Q: The target is RNA polymerase II elongation factor Ell from Strongyloidea, possibly just one domain of it.

Target sequence: MNVDVGADNSRSALYSTLVKFKSDAKIVDEKACRITWVGIGEQASETATRTFDKEAIKEVIESSGDDELIREFNSGKITLCRYPKNKPSAGNHKPRIIKITLGNQCLRDRLLEHMRAGRLSLTRDFVHSYARTDYTREELEYDRSLRKKAEKMNQEEGKLAYVVRDLCIHKLKNPRDLPSKDRGSSPSLTLRDPQTRPAPTDFAATSPAATR

Starting minibinder: EFEREFNFIRDYAEDLDPEDYQEMQRKIQRFQAQFEAGDLDDEEAEDLFYDLMDWIMGYDRLEEYEEDEEDQ

A model of the two together, with the target as the first chain:
Amino acid sequence: MNVDVGADNSRSALYSTLVKFKSDAKIVDEKACRITWVGIGEQASETATRTFDKEAIKEVIESSGDDELIREFNSGKITLCRYPKNKPSAGNHKPRIIKITLGNQCLRDRLLEHMRAGRLSLTRDFVHSYARTDYTREELEYDRSLRKKAEKMNQEEGKLAYVVRDLCIHKLKNPRDLPSKDRGSSPSLTLRDPQTRPAPTDFAATSPAATR
Amino acid sequence: EFEREFNFIRDYAEDLDPEDYQEMQRKIQRFQAQFEAGDLDDEEAEDLFYDLMDWIMGYDRLEEYEEDEEDQ
Repeated sequence: MNVDVGADNSRSALYSTLVKFKSDAKIVDEKACRITWVGIGEQASETATRTFDKEAIKEVIESSGDDELIREFNSGKITLCRYPKNKPSAGNHKPRIIKITLGNQCLRDRLLEHMRAGRLSLTRDFVHSYARTDYTREELEYDRSLRKKAEKMNQEEGKLAYVVRDLCIHKLKNPRDLPSKDRGSSPSLTLRDPQTRPAPTDFAATSPAATR
Repeated sequence: EFEREFNFIRDYAEDLDPEDYQEMQRKIQRFQAQFEAGDLDDEEAEDLFYDLMDWIMGYDRLEEYEEDEEDQ
């Protein structure tokens, strides 16, 4: 604890910040063990959906050839839930997301990497799915800012060279020239101002700034 | 078979605002053309797929799904 001079207000603010940080860190740690899985079709009932989801993740885990993941699944330490828990009755035509929870971040990272690497080669039941880390709202805002930065970097090079993955900008092995329309001064995607997007930008602009 | 993959991407892109949707259509068409031409290896194809889906699912629609999860 910092016991700076002056105001009880300064010490109180430091304590409030520490409490907030600790609470936020717990949420981040919990989400670090989860995967968000999108696009997996639901069945006629909740029971049938739970059975299908378990069989779907079992198939994915077994195809990994990762003995530790297989043991964790077989011992019941890998769990799945659909969200929201109650299926919306309004005309929602897309399946609910699945959250997959693993015992630790290392297992989560290995499963997620397997799901990403095999996506185009998975069985037809999983070809139409998308998996990502379970981001907090703040991480989502940071991810968006990185994507804007990567798009600007691509425009400056005239190449599709940079993509964002796992809250990092990655350079592709074989950057391809952008089509001439996307090169130079042509308007790009979301590089215009944030008004073409819903309003998370007010807070996203402050999240990635480390010192300001 | 691979048509279903691009239909999946388009299904999620259709709910974007019209300006964003048109730009995503250009990205989707570019990716599809590169893939059908045999221009991409598997790793490149997966990187571009995830970049595109992360753009699409990174708009407020993902926040809408995740907001429901926080009621848990």

A: All structures and effects here are computed predictions, with no laboratory measurement behind them.

Q: The first candidate swaps Leu48Phe in the binder's third helix, where the leucine rests against the target's Leu160. What happens?

A: Computed binding drops sharply, and the model cannot place the binder with confidence. Both side chains are hydrophobic, so the wider, stiffer ring probably fits poorly. The starting design remains the reference for comparison.

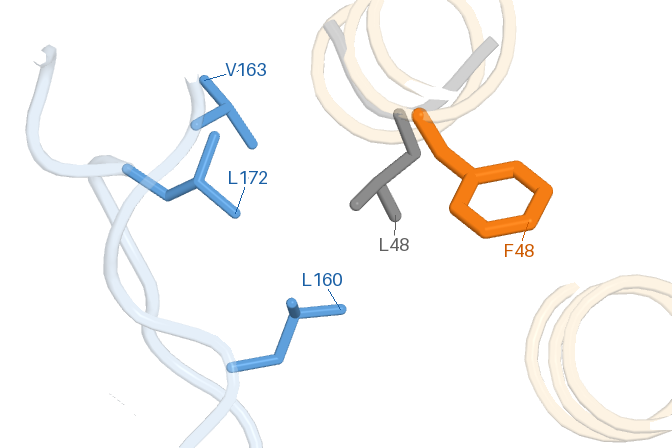
Leu48Phe near the target's Leu160, Val163 and Leu172, overlaid on the reference pose, with the old side chain gray, the new one orange and target residues blue. Dashes in these pictures mark polar contacts in a single prediction; the text follows the consensus of the predictions, so the two can differ.

Q: On the same helix, Tyr50 lies against the target's Arg116, Arg119 and Tyr130. How does Tyr50Trp fare?

A: It brings a large fall in computed binding, with no reliable placement. A site enclosed by these long side chains may accept a single ring but lack room for tryptophan's fused pair.

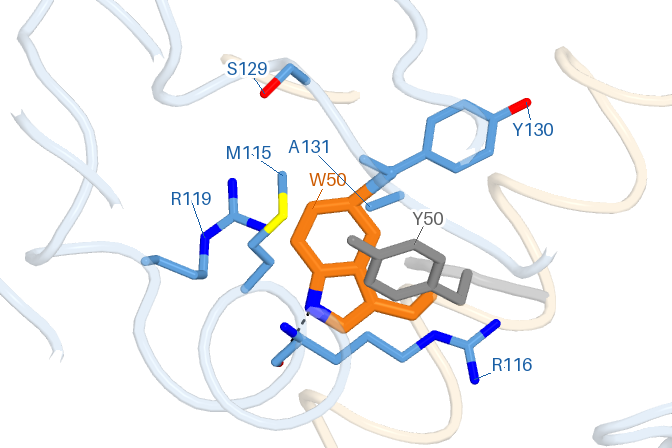
Tyr50Trp with the target's Arg116, Arg119 and Tyr130.

Q: What about Phe8Val? This first-helix phenylalanine contacts the target's Gly39, His128, Ser129 and Tyr130.

A: Computed binding goes down, and the binder's position becomes uncertain. Valine is probably too short to cover the same surface, and it also favors helices less.

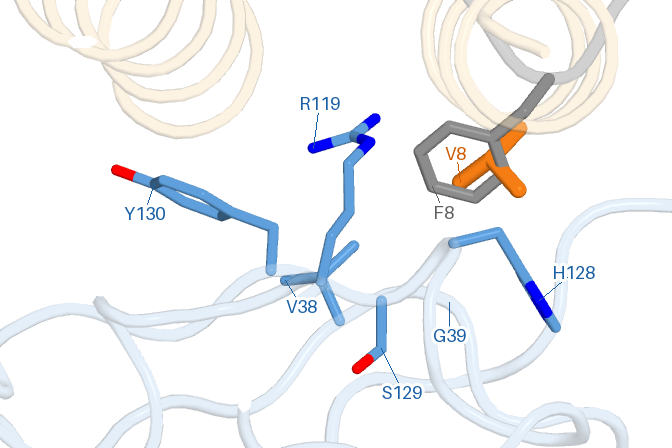
Phe8Val with the target's Gly39, His128, Ser129 and Tyr130.

Q: Next come Glu5Arg and Glu44Gln together. Glu5, in the first helix, forms a salt bridge with the target's Arg119. Glu44, in the third, pairs with the target's Arg176 and hydrogen-bonds to its Asn174.

A: The pair lowers computed binding and leaves no dependable pose. Each swap removes a negative charge facing an arginine, and Arg5 could add repulsion, but their effects cannot be separated.

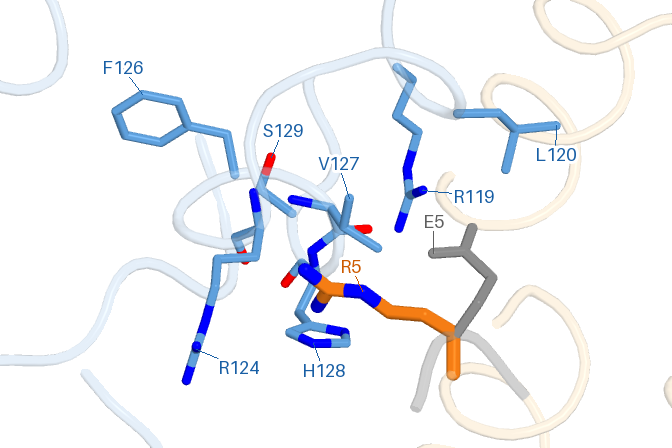
Glu5Arg near the target's Arg119 and His128, overlaid on the reference pose.

Q: And Glu23Gly with Asp54Glu? Glu23, in the second helix, has no lasting target contact. Asp54, in the third, hydrogen-bonds to the target's Tyr130 and forms a salt bridge with its Arg147.

A: Computed binding goes down a long way, with no trustworthy placement. The longer glutamate may misplace the acid group, or glycine may loosen the second helix. Either or both could be responsible.

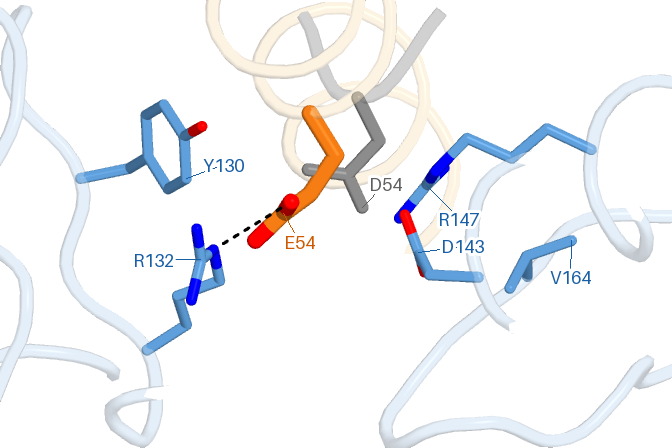
Asp54Glu with the target's Tyr130, Arg132 and Arg147.

Q: Glu69, near the binder's C-terminus, makes no consistent contact with the target. What does Glu69Tyr do?

A: It cuts computed binding steeply, and the model settles on no clear pose. The contacts do not explain this.

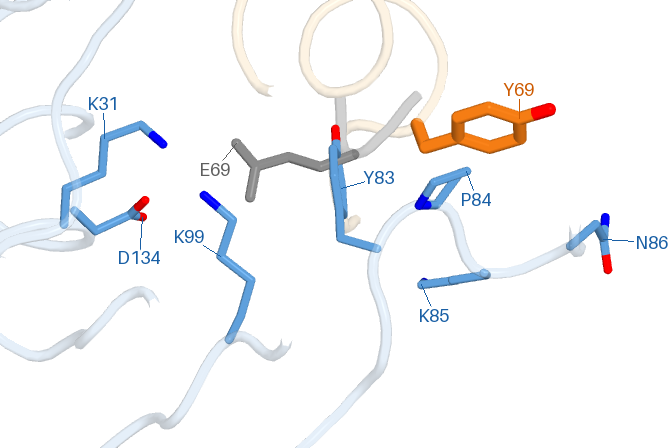
Glu69Tyr with the target's Lys31, Tyr83 and Lys99.

Q: Tyr59, in the third helix, hydrogen-bonds through its backbone to the target's Arg144. What follows from Tyr59Phe?

A: Computed binding stays about level. The pose shifts and Phe59 leans on Arg144, while binder Asp39 loses its bond to the target's Arg176. The hydroxyl seems dispensable here, but the reference is unchanged.

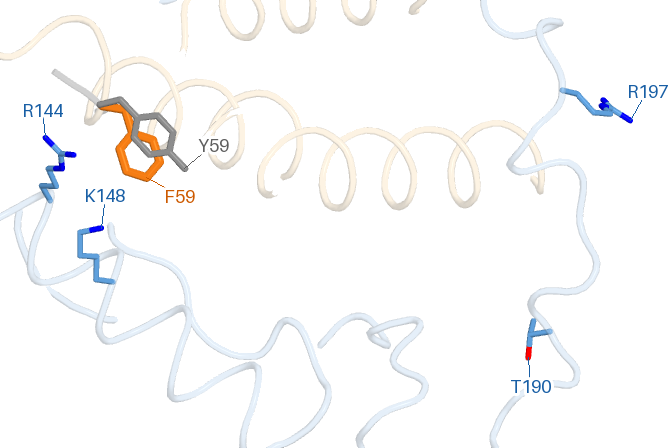
Tyr59Phe with the target's Arg144 and Lys148.

Q: How about Met53Arg, where the third-helix methionine sits against the target's Tyr130?

A: There is a large drop in computed binding, and no convincing pose emerges. A charged group is probably unwelcome where a flexible hydrophobic chain covered the ring, especially with the target's Arg119 nearby.

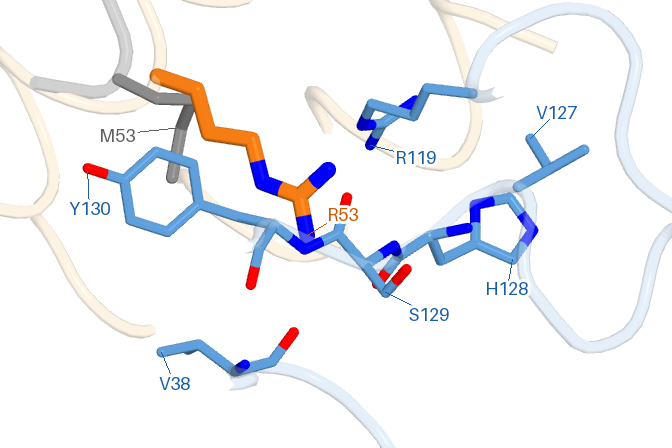
Met53Arg near the target's Val38, Arg119 and Tyr130, overlaid on the reference pose.

Q: Another candidate combines Phe2Glu and Arg30Ser. Phe2, at the binder's N-terminus, has no regular target partner. Arg30, in the second helix, touches the target's Pro179 and pairs with its Asp182.

A: Computed binding hardly changes, so neither swap is kept. In a shifted pose, Glu2 stays free and Ser30 still meets Pro179. The Asp182 salt bridge appears inessential, unless other changes offset its loss.

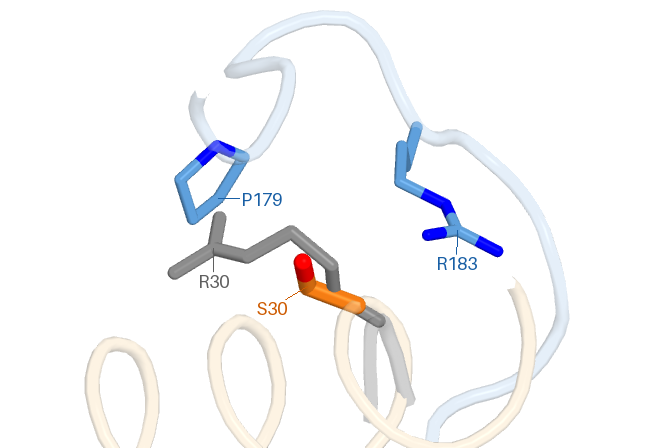
Arg30Ser with the target's Pro179 and Arg183, the old binder overlaid on the new pose.

Q: Trp55, in the third helix, lies against the target's Arg147. What comes of Trp55Ser?

A: Computed binding goes up, and this candidate becomes the reference. Ser55 still touches Arg147, although binder Lys27 loses its salt bridge to the target's Glu151. The contacts show no obvious gain; perhaps a small polar residue sits more comfortably beside this charged target helix.

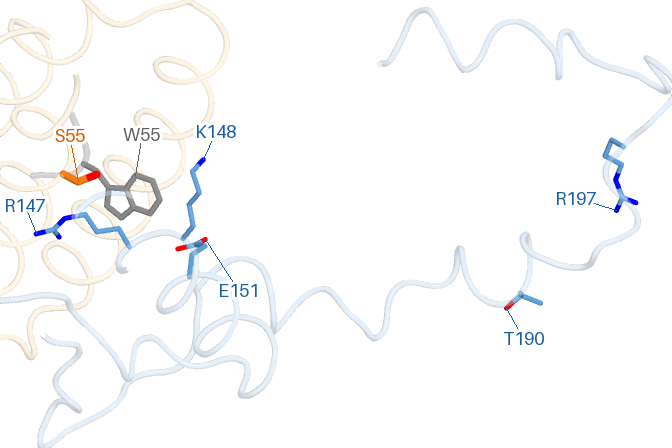
Trp55Ser with the target's Arg147, Lys148 and Glu151.

Q: With Ser55 in place, what does Arg30Trp do? The arginine now just contacts the target's Pro179.

A: Down goes computed binding, so Arg30 stays. The pose moves, and Trp30 spreads across the target's Leu160 and its loop from Arg176 to Pro179, hydrogen-bonding to the Asp177 backbone. Since serine was tolerated in an earlier pair, accommodating the bulky ring may cost more than these contacts return.

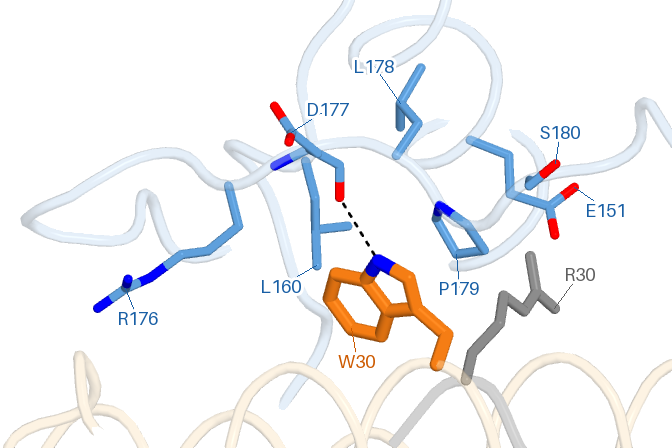
Arg30Trp with the target's Leu160, Arg176, Asp177, Leu178 and Pro179.

Q: Gly58, in the third helix, only grazes the target's Arg132 and Leu140. What about Gly58Thr?

A: Computed binding rises greatly, making this the new reference. The pose adjusts, and Thr58 hydrogen-bonds to the target's Arg132 and Asp143 while nestling against Asp143 and Arg144. Threonine likely fills space that glycine left empty, with a hydroxyl suited to these polar neighbors.

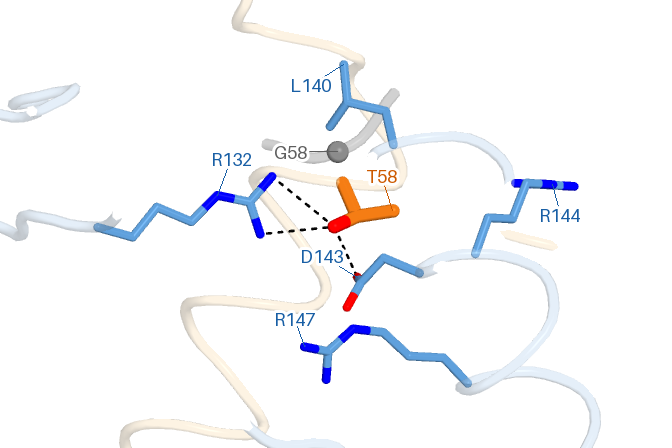
Gly58Thr with the target's Arg132, Leu140, Asp143 and Arg144.

Q: Now take Asp39Leu with Tyr65Leu. Asp39, in the loop before the third helix, bonds through its backbone to the target's Arg176. Tyr65, late in that helix, brushes the target's Lys99.

A: Together they raise computed binding, and both join the reference. In a shifted pose, Leu39 keeps the backbone bond and also lies along Arg176, while Leu65 meets the target's Arg137. Leucine may suit the hydrocarbon stems of these arginines, though neither swap can be credited alone.

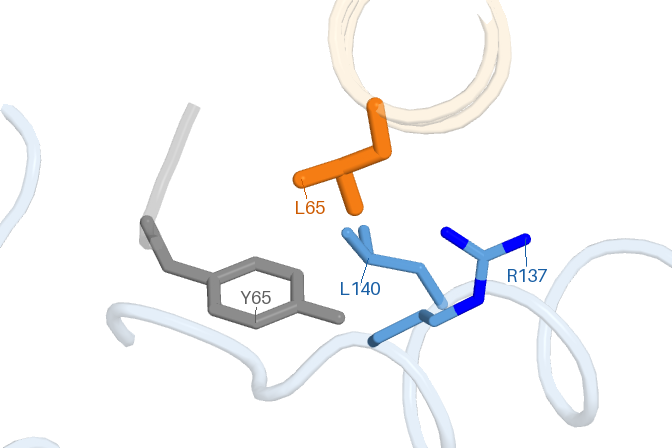
Tyr65Leu with the target's Arg137 and Leu140, the old binder overlaid on the new pose.

Q: What of Arg4Phe plus Glu46Asn? Arg4, in the first helix, rests on the target's His128, and Glu46, in the third, forms a salt bridge with its Arg119.

A: Computed binding declines, and the reference stands. Phe4 keeps the His128 contact, while Asn46 hydrogen-bonds to the backbone of the target's Arg116. The pose shifts, and binder Thr58 loses its bond to the target's Arg132. Giving up the Arg119 salt bridge is a plausible cause, though untested alone.

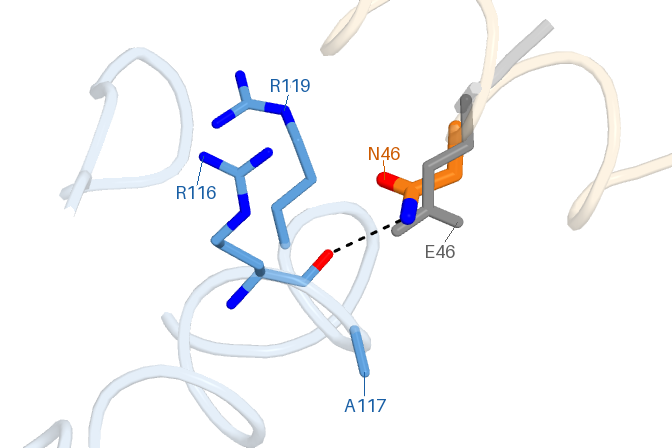
Glu46Asn with the target's Arg116, Ala117 and Arg119.

Q: Suppose Arg4Phe is paired with Asp11Tyr instead. Arg4 touches the target's His128, and Asp11, on the same helix, bonds through its backbone to the target's Lys94.

A: Computed binding is essentially unchanged, and the pair is not adopted. Phe4 again meets His128, and Tyr11 keeps the backbone bond while laying its ring against Lys94. Phe4 thus looks tolerable, which points tentatively to Glu46Asn in the previous candidate.

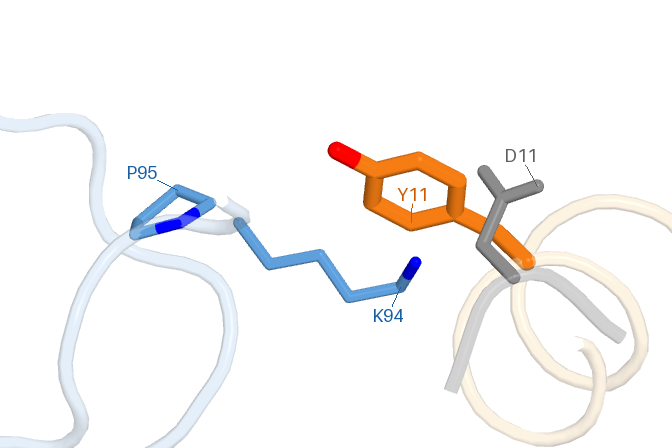
Asp11Tyr with the target's Lys94 and Pro95.

Q: Asp47, in the third helix, forms a salt bridge with the target's Arg165. How does Asp47Thr turn out?

A: The fall in computed binding is large. Thr47 only skims the target's Val163 and Leu172, and binder Glu44 loses its hydrogen bond to the target's Asn174. A neutral hydroxyl probably cannot replace the charge that Arg165 pairs with.

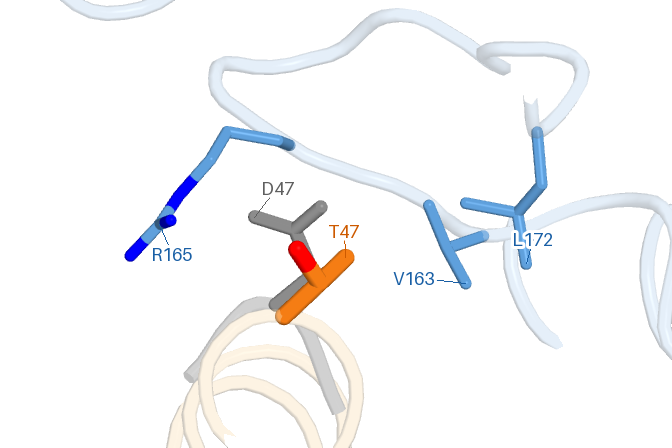
Asp47Thr with the target's Val163, Arg165 and Leu172.

Q: And Arg4Phe with Arg30Trp? Arg4 still touches the target's His128, while Arg30 now pairs with the target's Glu151 and rests against its Leu178 and Pro179.

A: Computed binding goes down heavily. Phe4 stays on His128, and Trp30 contacts the target's Leu160, Arg176 and Pro179 in an altered pose. The Glu151 salt bridge disappears, as does binder Leu48's contact with Leu160. Tryptophan is the likelier culprit, having already lowered computed binding by itself.

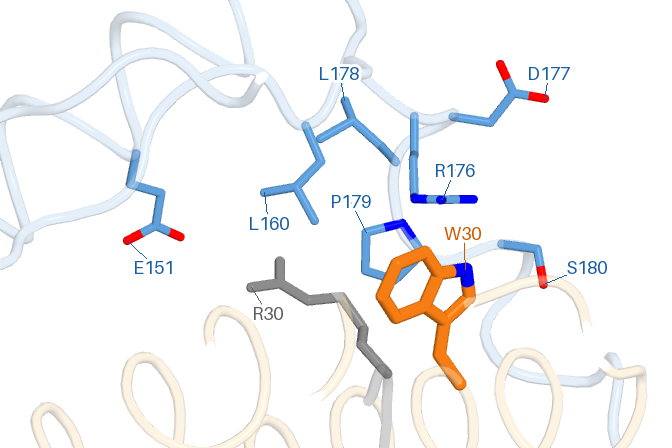
Arg30Trp with the target's Glu151, Leu160, Arg176 and Pro179.

Q: What does Phe2Tyr do, given that this N-terminal phenylalanine has no stable contact with the target?

A: Computed binding holds about steady, and the reference stays. Tyr2 makes only glancing contact with the target's Arg119 and Leu120, so this position probably contributes little.

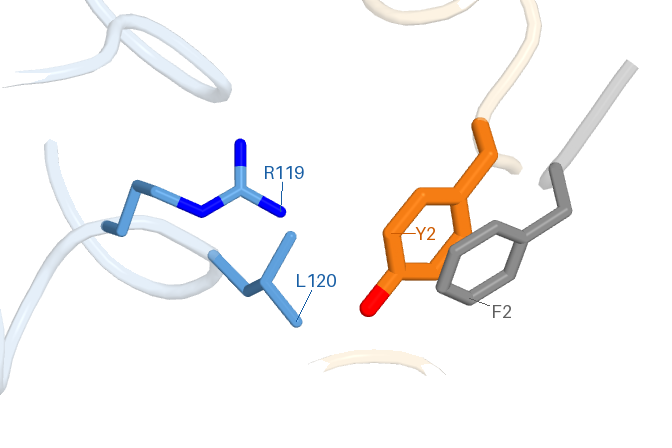
Phe2Tyr with the target's Arg119 and Leu120.

Q: Which design is best overall?

A: The one carrying Asp39Leu, Trp55Ser, Gly58Thr and Tyr65Leu. Its computed binding is far above the starting design's, and its interface is predicted with confidence.

Final sequence: EFEREFNFIRDYAEDLDPEDYQEMQRKIQRFQAQFEAGLLDDEEAEDLFYDLMDSIMTYDRLEELEEDEEDQ

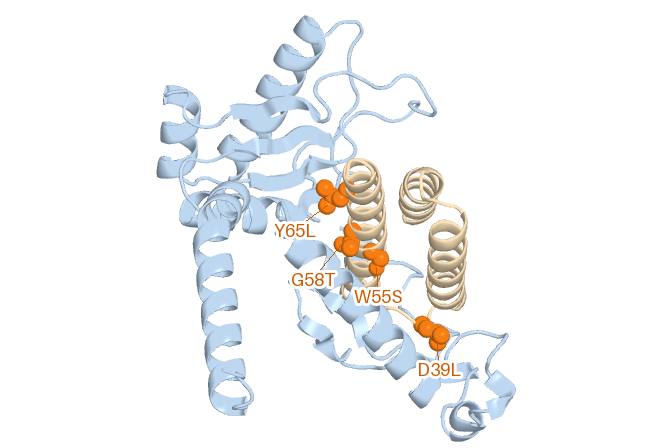
The whole final complex, with the target pale blue, the binder pale orange and side chains that differ from the start as orange spheres.

Q: What does this target want from a binder?

A: The predictions favor a third helix that sets acids against the target's arginines. Binder Asp47 pairs with Arg165, the best-supported case, while binder Asp51 and Asp54 pair with Arg147. Binder Glu44 and Glu46 meet Arg176 and Arg119, though these were changed only alongside other swaps.

They also favor well-fitted hydrophobic and aromatic side chains: binder Phe8, Tyr50 and Met53 around the target's Tyr130, and binder Leu48 against its Leu160. Beside the target's Arg132, Asp143 and Arg147, small hydroxyl-bearing residues do well, namely binder Thr58 and Ser55. Leucines at binder positions 39 and 65, each against a target arginine, are favored as a pair.

The predictions argue against larger rings at binder positions 48 and 50, tryptophan at 30 or 55, valine at 8, arginine at 53 and losing the acid at 47. Glu69, which ends up paired with the target's Arg137, is also worth keeping. Positions 2, 4, 11 and 59 appear more forgiving, but added contacts alone do not guarantee stronger predicted binding.